# Editing a minibinder against TonB

The target is the energy transducer TonB from Gemmatimonadota.

Target sequence: MTHRTLGIIAVLLLACQSAPAAEGTFTPAMPIEPQDPIPYPPSLFAAGIEGEVMLYLVVDSSGAVIPDSTRVATASGHAEFDAAALQAAPALRFTPARRGDTAVAAPIQVPIHFTLPDSLRPAAAQ

Starting binder: EREEREREEREREEREREDLLAYFENFLGPPNVRRRNLNAGGGNDDDYGVYIEYERSPEAEERLRELERMSVEELREYFREYFPEIYRRYFRR

Predicted complex (target, then binder):
């Protein structure tokens, strides 16, 4: 188990080649509940249309999204879903990614699903 | 000495390779399904609405296997190409 010893102790770890790469252990960024919900686009909701937008974004070391880095990685096929996801991205929050105990910026892909209960789906689309 | 320098270089490269691979693995998604509801109030009913669900696809798994076969030099180039903002901000200055 590696103490948080500022990396100076990392020199001593060279003598212990089998020591785990604990300082390189990567903890992924994880989404947390947003302050503002993402709205389902009203026209698509009314039409009973579902979709998925894959966003590319970078989560900084504070858990916030870097707005300039956000883009649609995989479009949903419906511009309104894509726009809703892009518009909501700045408000998303994450626990930051970490290398060892150090928070780091990291890129992620975020699949945002827009789903309807069965009662709202058109019967022909089911 | 020459042998020690070569060993230190190999160790440094392996650490860098592991770091780069970790960024790609984080990017391609965790191996376990993770769901986060994005609706207001975090309601009890998570069957509909807007949510994040992580699931690593078979395509992402194959991509990870390809990345794991790359040299550190190939991974650096791939990383710079795919994550230029992070590369400029945190790895190349």
């Amino acid at each position: 188990m590696t103490h948080r010893t500022l990396g100076i102790i990392a020199v001593l770890l060279l003598a212990c080649q089998s020591a785990p790469a604990a300082e390189g252990t990567f903890t992924p960024a994880m989404p947390i509940e947003p302050q503002d919900p993402i709205p389902y686009p009203p026209s698509l909701f009314a039409a009973g249309i579902e979709g998925e937008v894959m966003l590319y974004l970078v989560v900084d070391s504070s858990g916030a999204v870097i707005p300039d880095s956000t883009r649609v990685a995989t479009a949903s096929g419906h511009a309104e879903f894509d726009a809703a996801a892009l518009q909501a991205a700045p408000a998303l929050r994450f626990t930051p990614a970490r290398r060892g105990d150090t928070a780091v910026a990291a890129p992620i892909q975020v699949p945002i699903h827009f789903t309807l209960p069965d009662s709202l789906r058109p019967a022909a689309a089911q | 000495e020459r042998e020690e320098r070569e060993r230190e270089e190999r160790e440094r490269e392996e650490r860098e390779r592991e770091d780069l691979l970790a960024y790609f693995e984080n990017f391609l998604g965790p191996p376990n399904v993770r769901r986060r509801n994005l609706n207001a109030g975090g309601g009890n009913d998570d069957d509909y609405g807007v949510y994040i669900e992580y699931e690593r696809s078979p395509e992402a798994e194959e991509r990870l296997r390809e990345l794991e076969r790359m040299s550190v030099e190939e991974l650096r180039e791939y990383f710079r190409e795919y994550f230029p903002e992070i590369y400029r901000r945190y790895f190349r200055r």

All structures here are computer models, and all binding outcomes are predicted from them rather than measured.

## Helix 1 and strand 2

Here's my read on A22Y with Y51Q: probably a loss in affinity. Binder A22, in helix 1, rests against target F26, while binder Y51, in strand 2, lies against target H113 and shares a backbone hydrogen bond with it. The mutant cannot be placed reliably, so either the added bulk or the lost ring could be responsible.

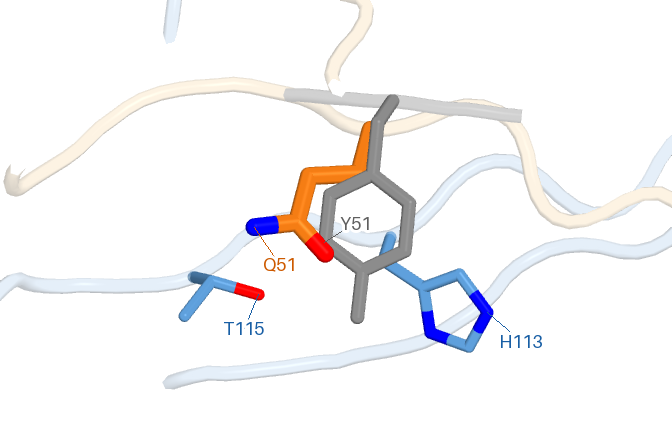
Y51Q beside target H113 and T115, with the old side chain gray, the new one orange and target residues blue. Each close-up shows one of several predicted models, with close polar atoms joined by dashes; only those that persist from model to model count as bonds in the text.

The short version for L38P with V50I: likely worse binding. Binder loop residue L38 touches target P34 and I38 and hydrogen-bonds to the I38 backbone; binder V50 sits among target I38, Y40 and F114. Proline lacks a backbone NH and isoleucine needs more room, but the mutant's placement is too uncertain to test either explanation.

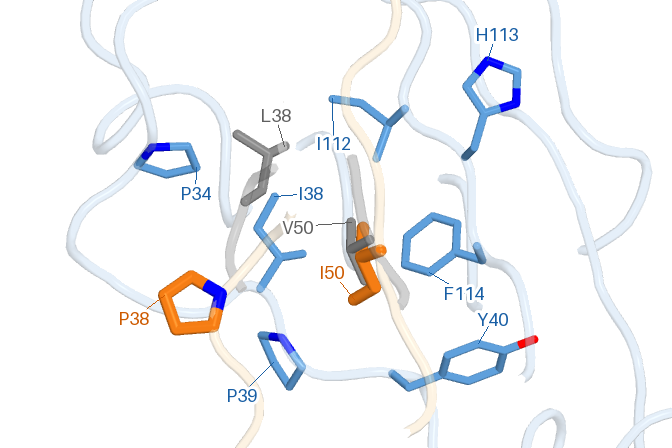
V50I and L38P near target P34, I38, Y40 and F114.

Compared with the running best, F27P is predicted to bind far worse. Binder F27 reaches from helix 1 to target Y56, P107, I108 and Q109. No dependable bound structure emerges, but proline plausibly both removes this broad aromatic contact and disturbs the helix.

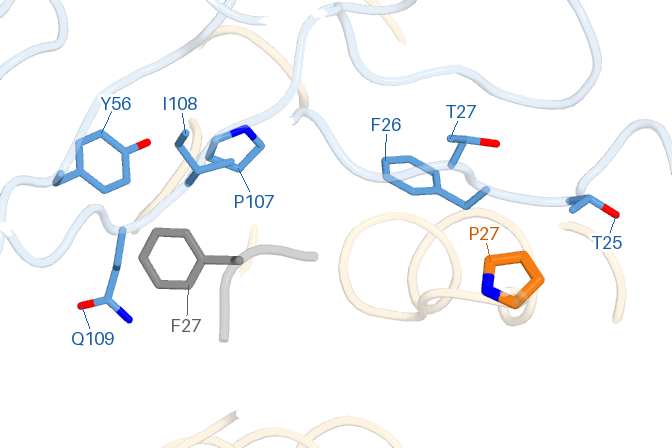
F27P laid onto the earlier design's pose, near target Y56, P107, I108 and Q109.

## Helix 4 and the surface around target P31

The A22G and I86F mutant is predicted to bind far better, and it becomes the running best. Binder G22 only grazes target F26. In helix 4, I86 met target V58 and P107; F86 keeps both and adds A105 and A106. Binder R89 also gains a salt bridge to target D68. Fuller coverage of a hydrophobic patch is an attractive explanation, though the two edits are not separated.

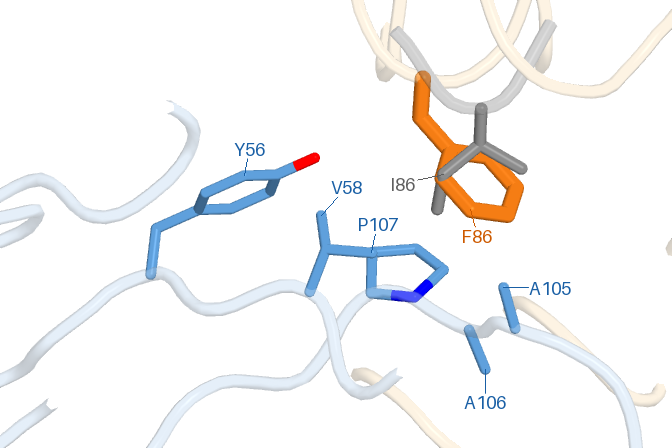
I86F against target V58, A105, A106 and P107.

Here's my read on Y54L: probably a gain in affinity, so it is carried forward. In strand 2, binder Y54 touched target P31, V110 and P111, whereas leucine keeps only P31. Elsewhere, binder P30 and R34 settle against target M30, and binder D47 gains a hydrogen bond with target T115. The smaller side chain may let its neighbors seat better, so a residue's own contacts can be a poor guide.

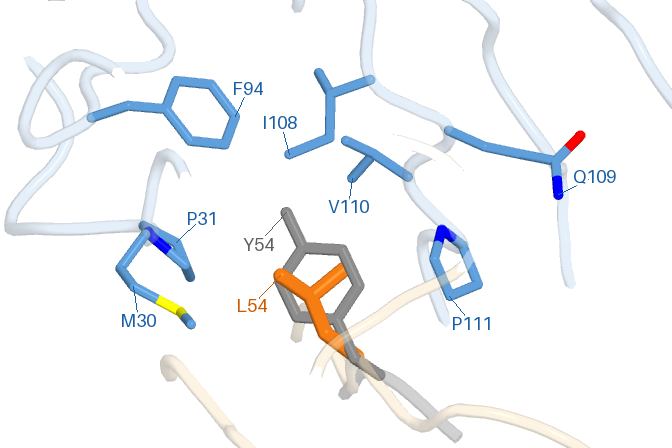
Y54L near target M30, P31, V110 and P111.

The short version for I52Y with E85W: likely much worse binding. Binder I52 fits against target P31, L92 and V110; tyrosine adds F94, I112 and a hydrogen bond to the I32 backbone. In helix 4, W85 trades the glutamate's salt bridge with target R71 for contact with V58 and S69. The lost charge pair or crowding at binder position 52 may outweigh the additions.

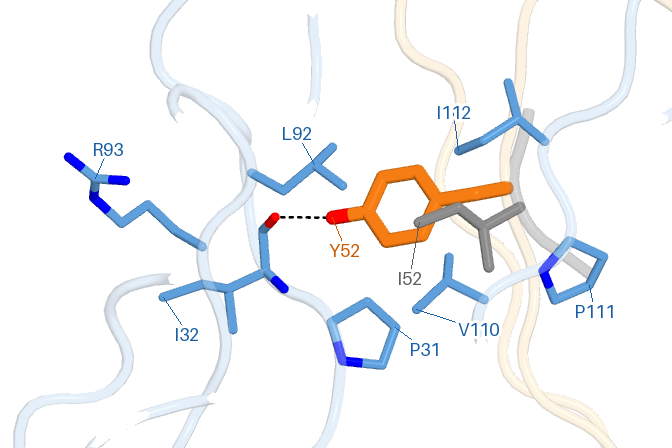
I52Y among target P31, I32, L92, V110 and I112.

Against the running best, L54F with E85D is predicted to bind worse. Binder F54 regains target V110 and P111, much like the original tyrosine. D85 keeps the negative charge but loses the salt bridge to target R71, presumably because it is too short. Either edit could account for the decline.

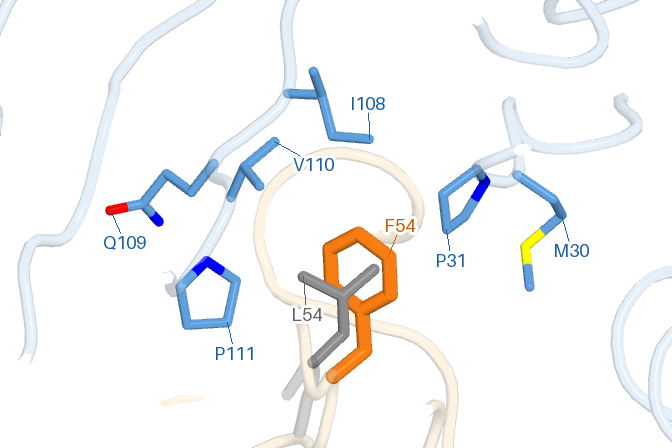
L54F near target P31, V110 and P111.

## Helix 1, the loops and the strands

The Y23L and N26V mutant is expected to bind far worse. In helix 1, binder Y23 covers target F26, V104 and A106, while N26 touches F26 and P28 and hydrogen-bonds to the backbones of A29 and P107. Valine cannot make those side-chain bonds and leucine offers less surface, although neither explanation can be checked without a trustworthy bound model.

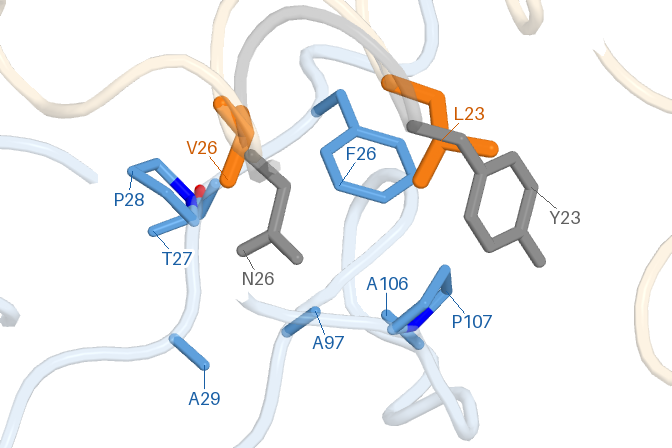
N26V and Y23L laid onto the earlier design's pose, near target F26, P28, A29, A106 and P107.

Here's my read on L38Y with G49A: probably no real difference, and neither edit is kept. Binder Y38 meets target P34, I38 and L92 just as leucine did, and A49 preserves the backbone bonds to target T115. Binder Y48 moves from target L116 and P117 to Y40 and F45, while binder D47 loses its bond to T115. These changes seem to balance.

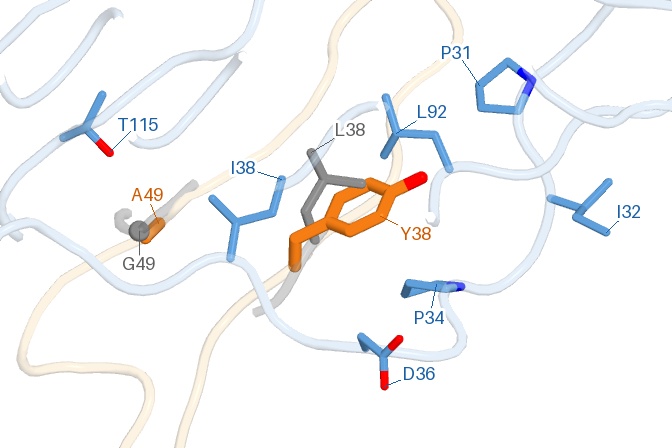
L38Y and G49A near target P34, I38, L92 and T115.

The short version for G49T with Y78R: likely better binding, and both edits join the running best. Binder T49 retains the bonds to target T115, while position 78, in helix 3, has no lasting target contact before or after. Binder D47 leaves target T115 for F45, Y48 exchanges target L116 for Y40 and F45, and binder A40 loses target P37. Threonine may stabilize the strand, but a similar Y48 movement accompanied G49A without benefit, so the contacts leave the gain unexplained.

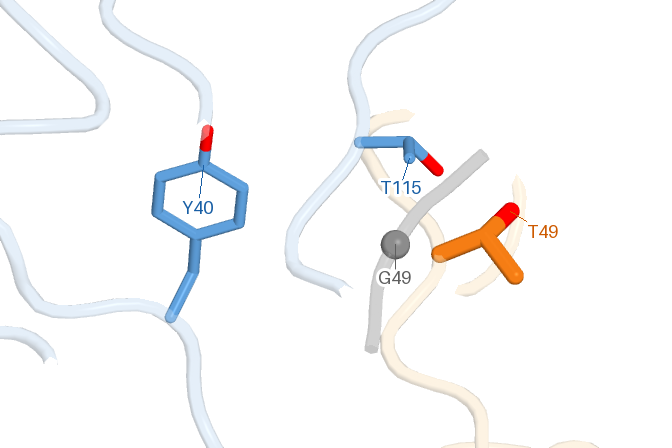
G49T near target Y40 and T115.

Set against the running best, L54Y with F86I is predicted to bind far worse. Both edits restore starting residues. Binder Y54 adds target P111 to its P31 contact, while I86 gives up target A105 and A106. This supports leucine and phenylalanine at these positions without showing how much each contributes.

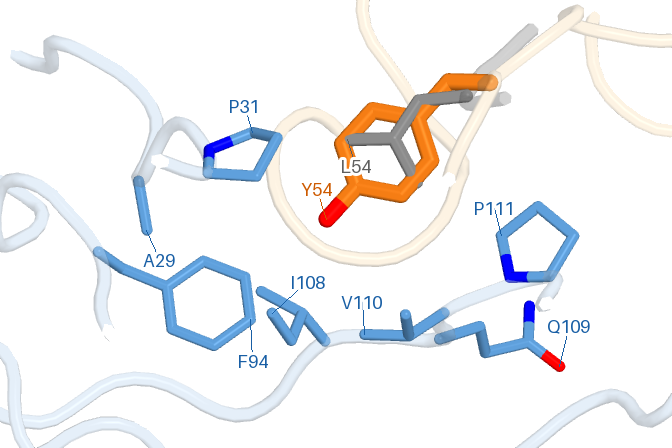
L54Y near target P31, V110 and P111.

The R36Q mutant is expected to bind about as well and is not kept. In strand 1, glutamine stays against target P31 and I32 but loses the arginine's hydrogen bond to the P31 backbone. Apparently neither that bond nor the positive charge matters much.

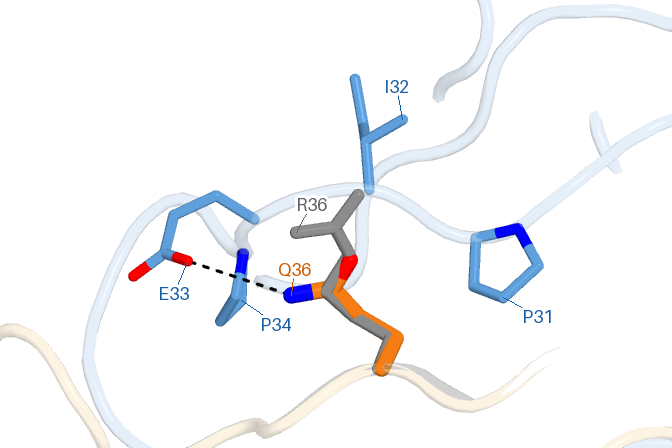
R36Q beside target P31 and I32.

## Around target Y56, F26 and H113

Here's my read on R34M with F83D: probably a large loss in affinity. In strand 1, binder M34 keeps target M30 and adds P31. Binder loop residue F83 lay against target Y56 and P107; aspartate stays by Y56 and hydrogen-bonds to it, but loses P107. Putting a charge on this hydrophobic surface may be costly, since it must shed water, though R34M could also contribute.

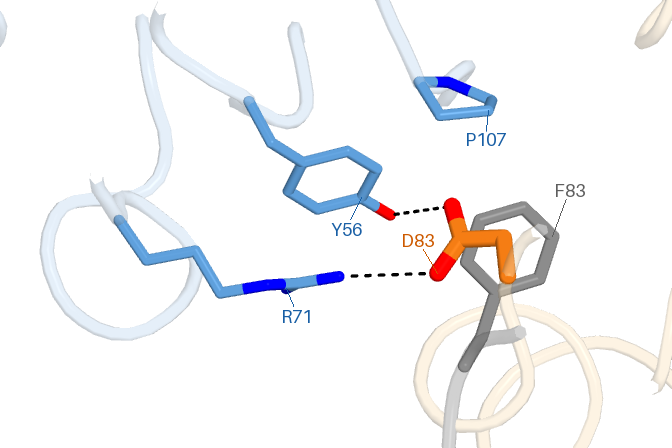
F83D near target Y56, R71 and P107.

The short version for G22A with E53D: likely worse binding. Binder A22 restores contact with target F26, while position 53, in strand 2, only brushes target P111 and H113 with either side chain. The contacts do not explain the loss, although aspartate is generally a poor strand former.

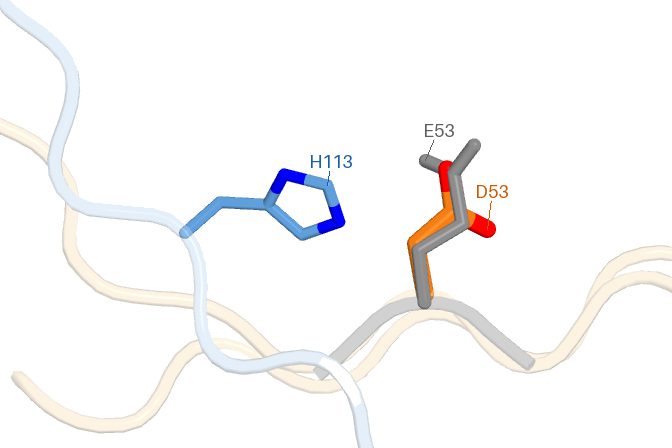
E53D beside target H113.

Relative to the running best, D19E with G22Y is predicted to bind worse. In helix 1, the longer E19 loses the aspartate's salt bridge with target R99. Binder Y22 now touches target F26 and R99 and hydrogen-bonds to the G24 backbone. Binder Y23 loses target F26, while L54 picks up V110. The new ring may displace more useful interactions than it supplies.

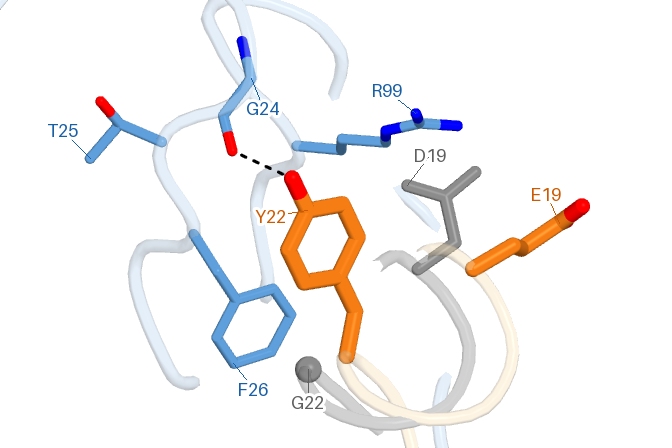
G22Y and D19E near target G24, F26 and R99.

The V50H mutant is predicted to bind far worse. Binder H50 keeps valine's contacts with target I38 and F114, adding P37 and a hydrogen bond to the I38 backbone. However, binder L38 loses its own backbone bond to that residue and slides from target P34 to Q35, while binder R36 moves from target I32 to E33. The larger, polar ring seems to disrupt the neighboring loop, and a new bond between binder Y23 and target R99 does not compensate.

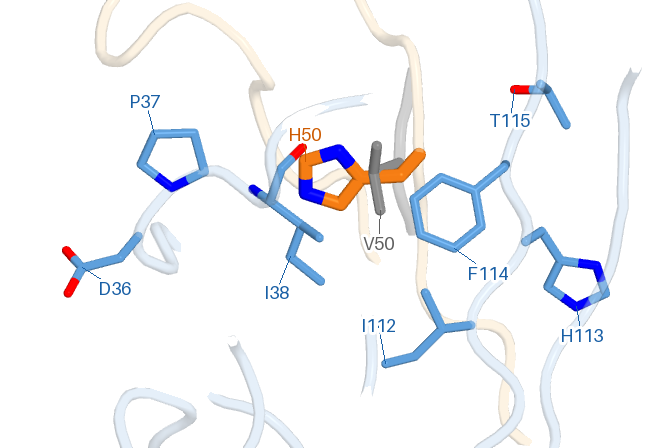
V50H among target P37, I38 and F114.

Here's my read on Y23V with R34M: probably a loss in affinity. Binder V23 touches target P107 instead of the tyrosine's F26 and A106, and M34 again adds target P31 to M30. Losing the aromatic contact is a plausible cause, but R34M has not been tested alone.

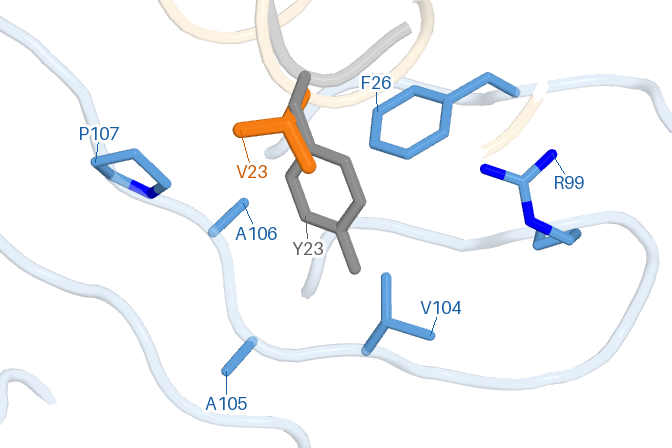
Y23V near target F26, A106 and P107.

## The edges of the interface and helix 4

The short version for R15H with E53Q: likely no change in binding, so the running best stands. Binder position 15, in helix 1, stays clear of the target, and Q53 skims target P111 and H113 as glutamate did. Neither charge appears important.

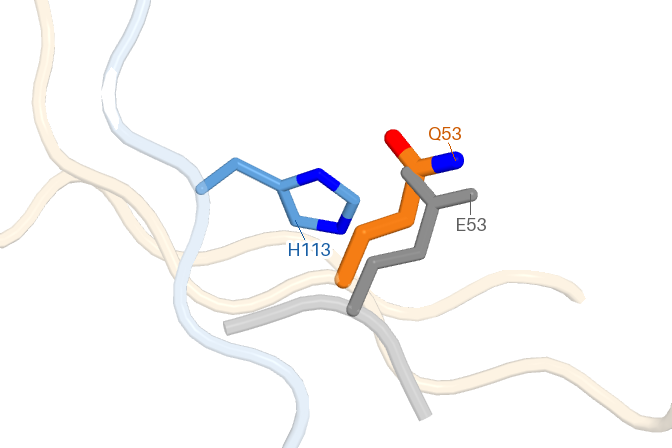
E53Q beside target H113.

Compared with the running best, Y48R with F86P is predicted to bind worse. Binder R48 leaves target Y40 and F45, and P86 abandons target V58, A105, A106 and P107. The binder repositions, gaining contacts through Y23, F27 and V50 but losing some through D47, T49 and Y90. Removing both rings probably contributes, and proline may also distort helix 4.

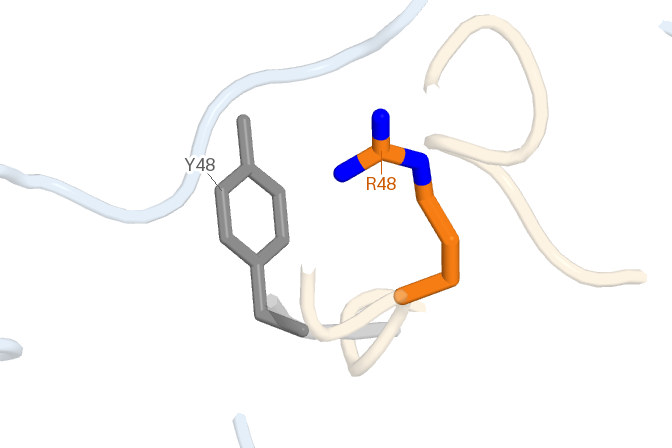
Y48R, with the old binder laid onto the new pose and no target residue close enough to be drawn.

## What this target wants from a binder

The best design overall carries A22G, G49T, Y54L, Y78R and I86F. It is predicted to bind far better than the starting binder, with a confidently modelled interface.

Best design: EREEREREEREREEREREDLLGYFENFLGPPNVRRRNLNAGGGNDDDYTVYIELERSPEAEERLRELERMSVEELRERFREYFPEFYRRYFRR

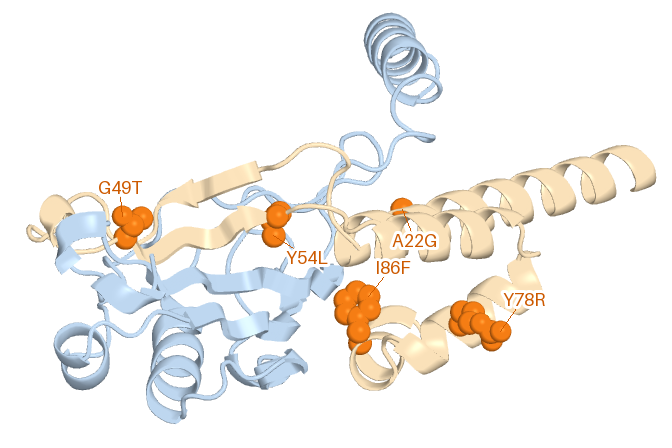
The whole final complex, with the target pale blue, the binder pale orange and side chains that differ from the start as orange spheres.

The predictions favor aromatic coverage of the target surface formed by F26, Y56, V58 and A105 through Q109. Binder Y23, F27, F83 and F86 supply it, although only F27 was edited alone. Beside them, they favor glycine at binder position 22 and the polar N26, which bonds to the target backbone.

Along binder strand 2, T49 and Y51 pair with the backbone of target T115 and H113. Here the models prefer modest hydrophobic side chains at binder V50, I52 and L54, with the clearest evidence at 50 and 54. Nearby, binder L38 holds a backbone bond to target I38, and Y48 covers target Y40 and F45.

The favored design also has salt bridges from binder D19 to target R99, E85 to R71, and R89 to D68. Length seems to matter as well as charge, since swapping aspartate and glutamate at 19 or 85 loses the bridge in those mutants. Binder positions 15 and 36 appear tolerant, and 53 accepts glutamine.

The predictions argue against proline at contact positions, rings at binder 50, 52 or 54, and a charge at 83, though much of this evidence comes from paired edits. Extra contacts alone do not earn a better prediction, especially when they come at a neighbor's expense.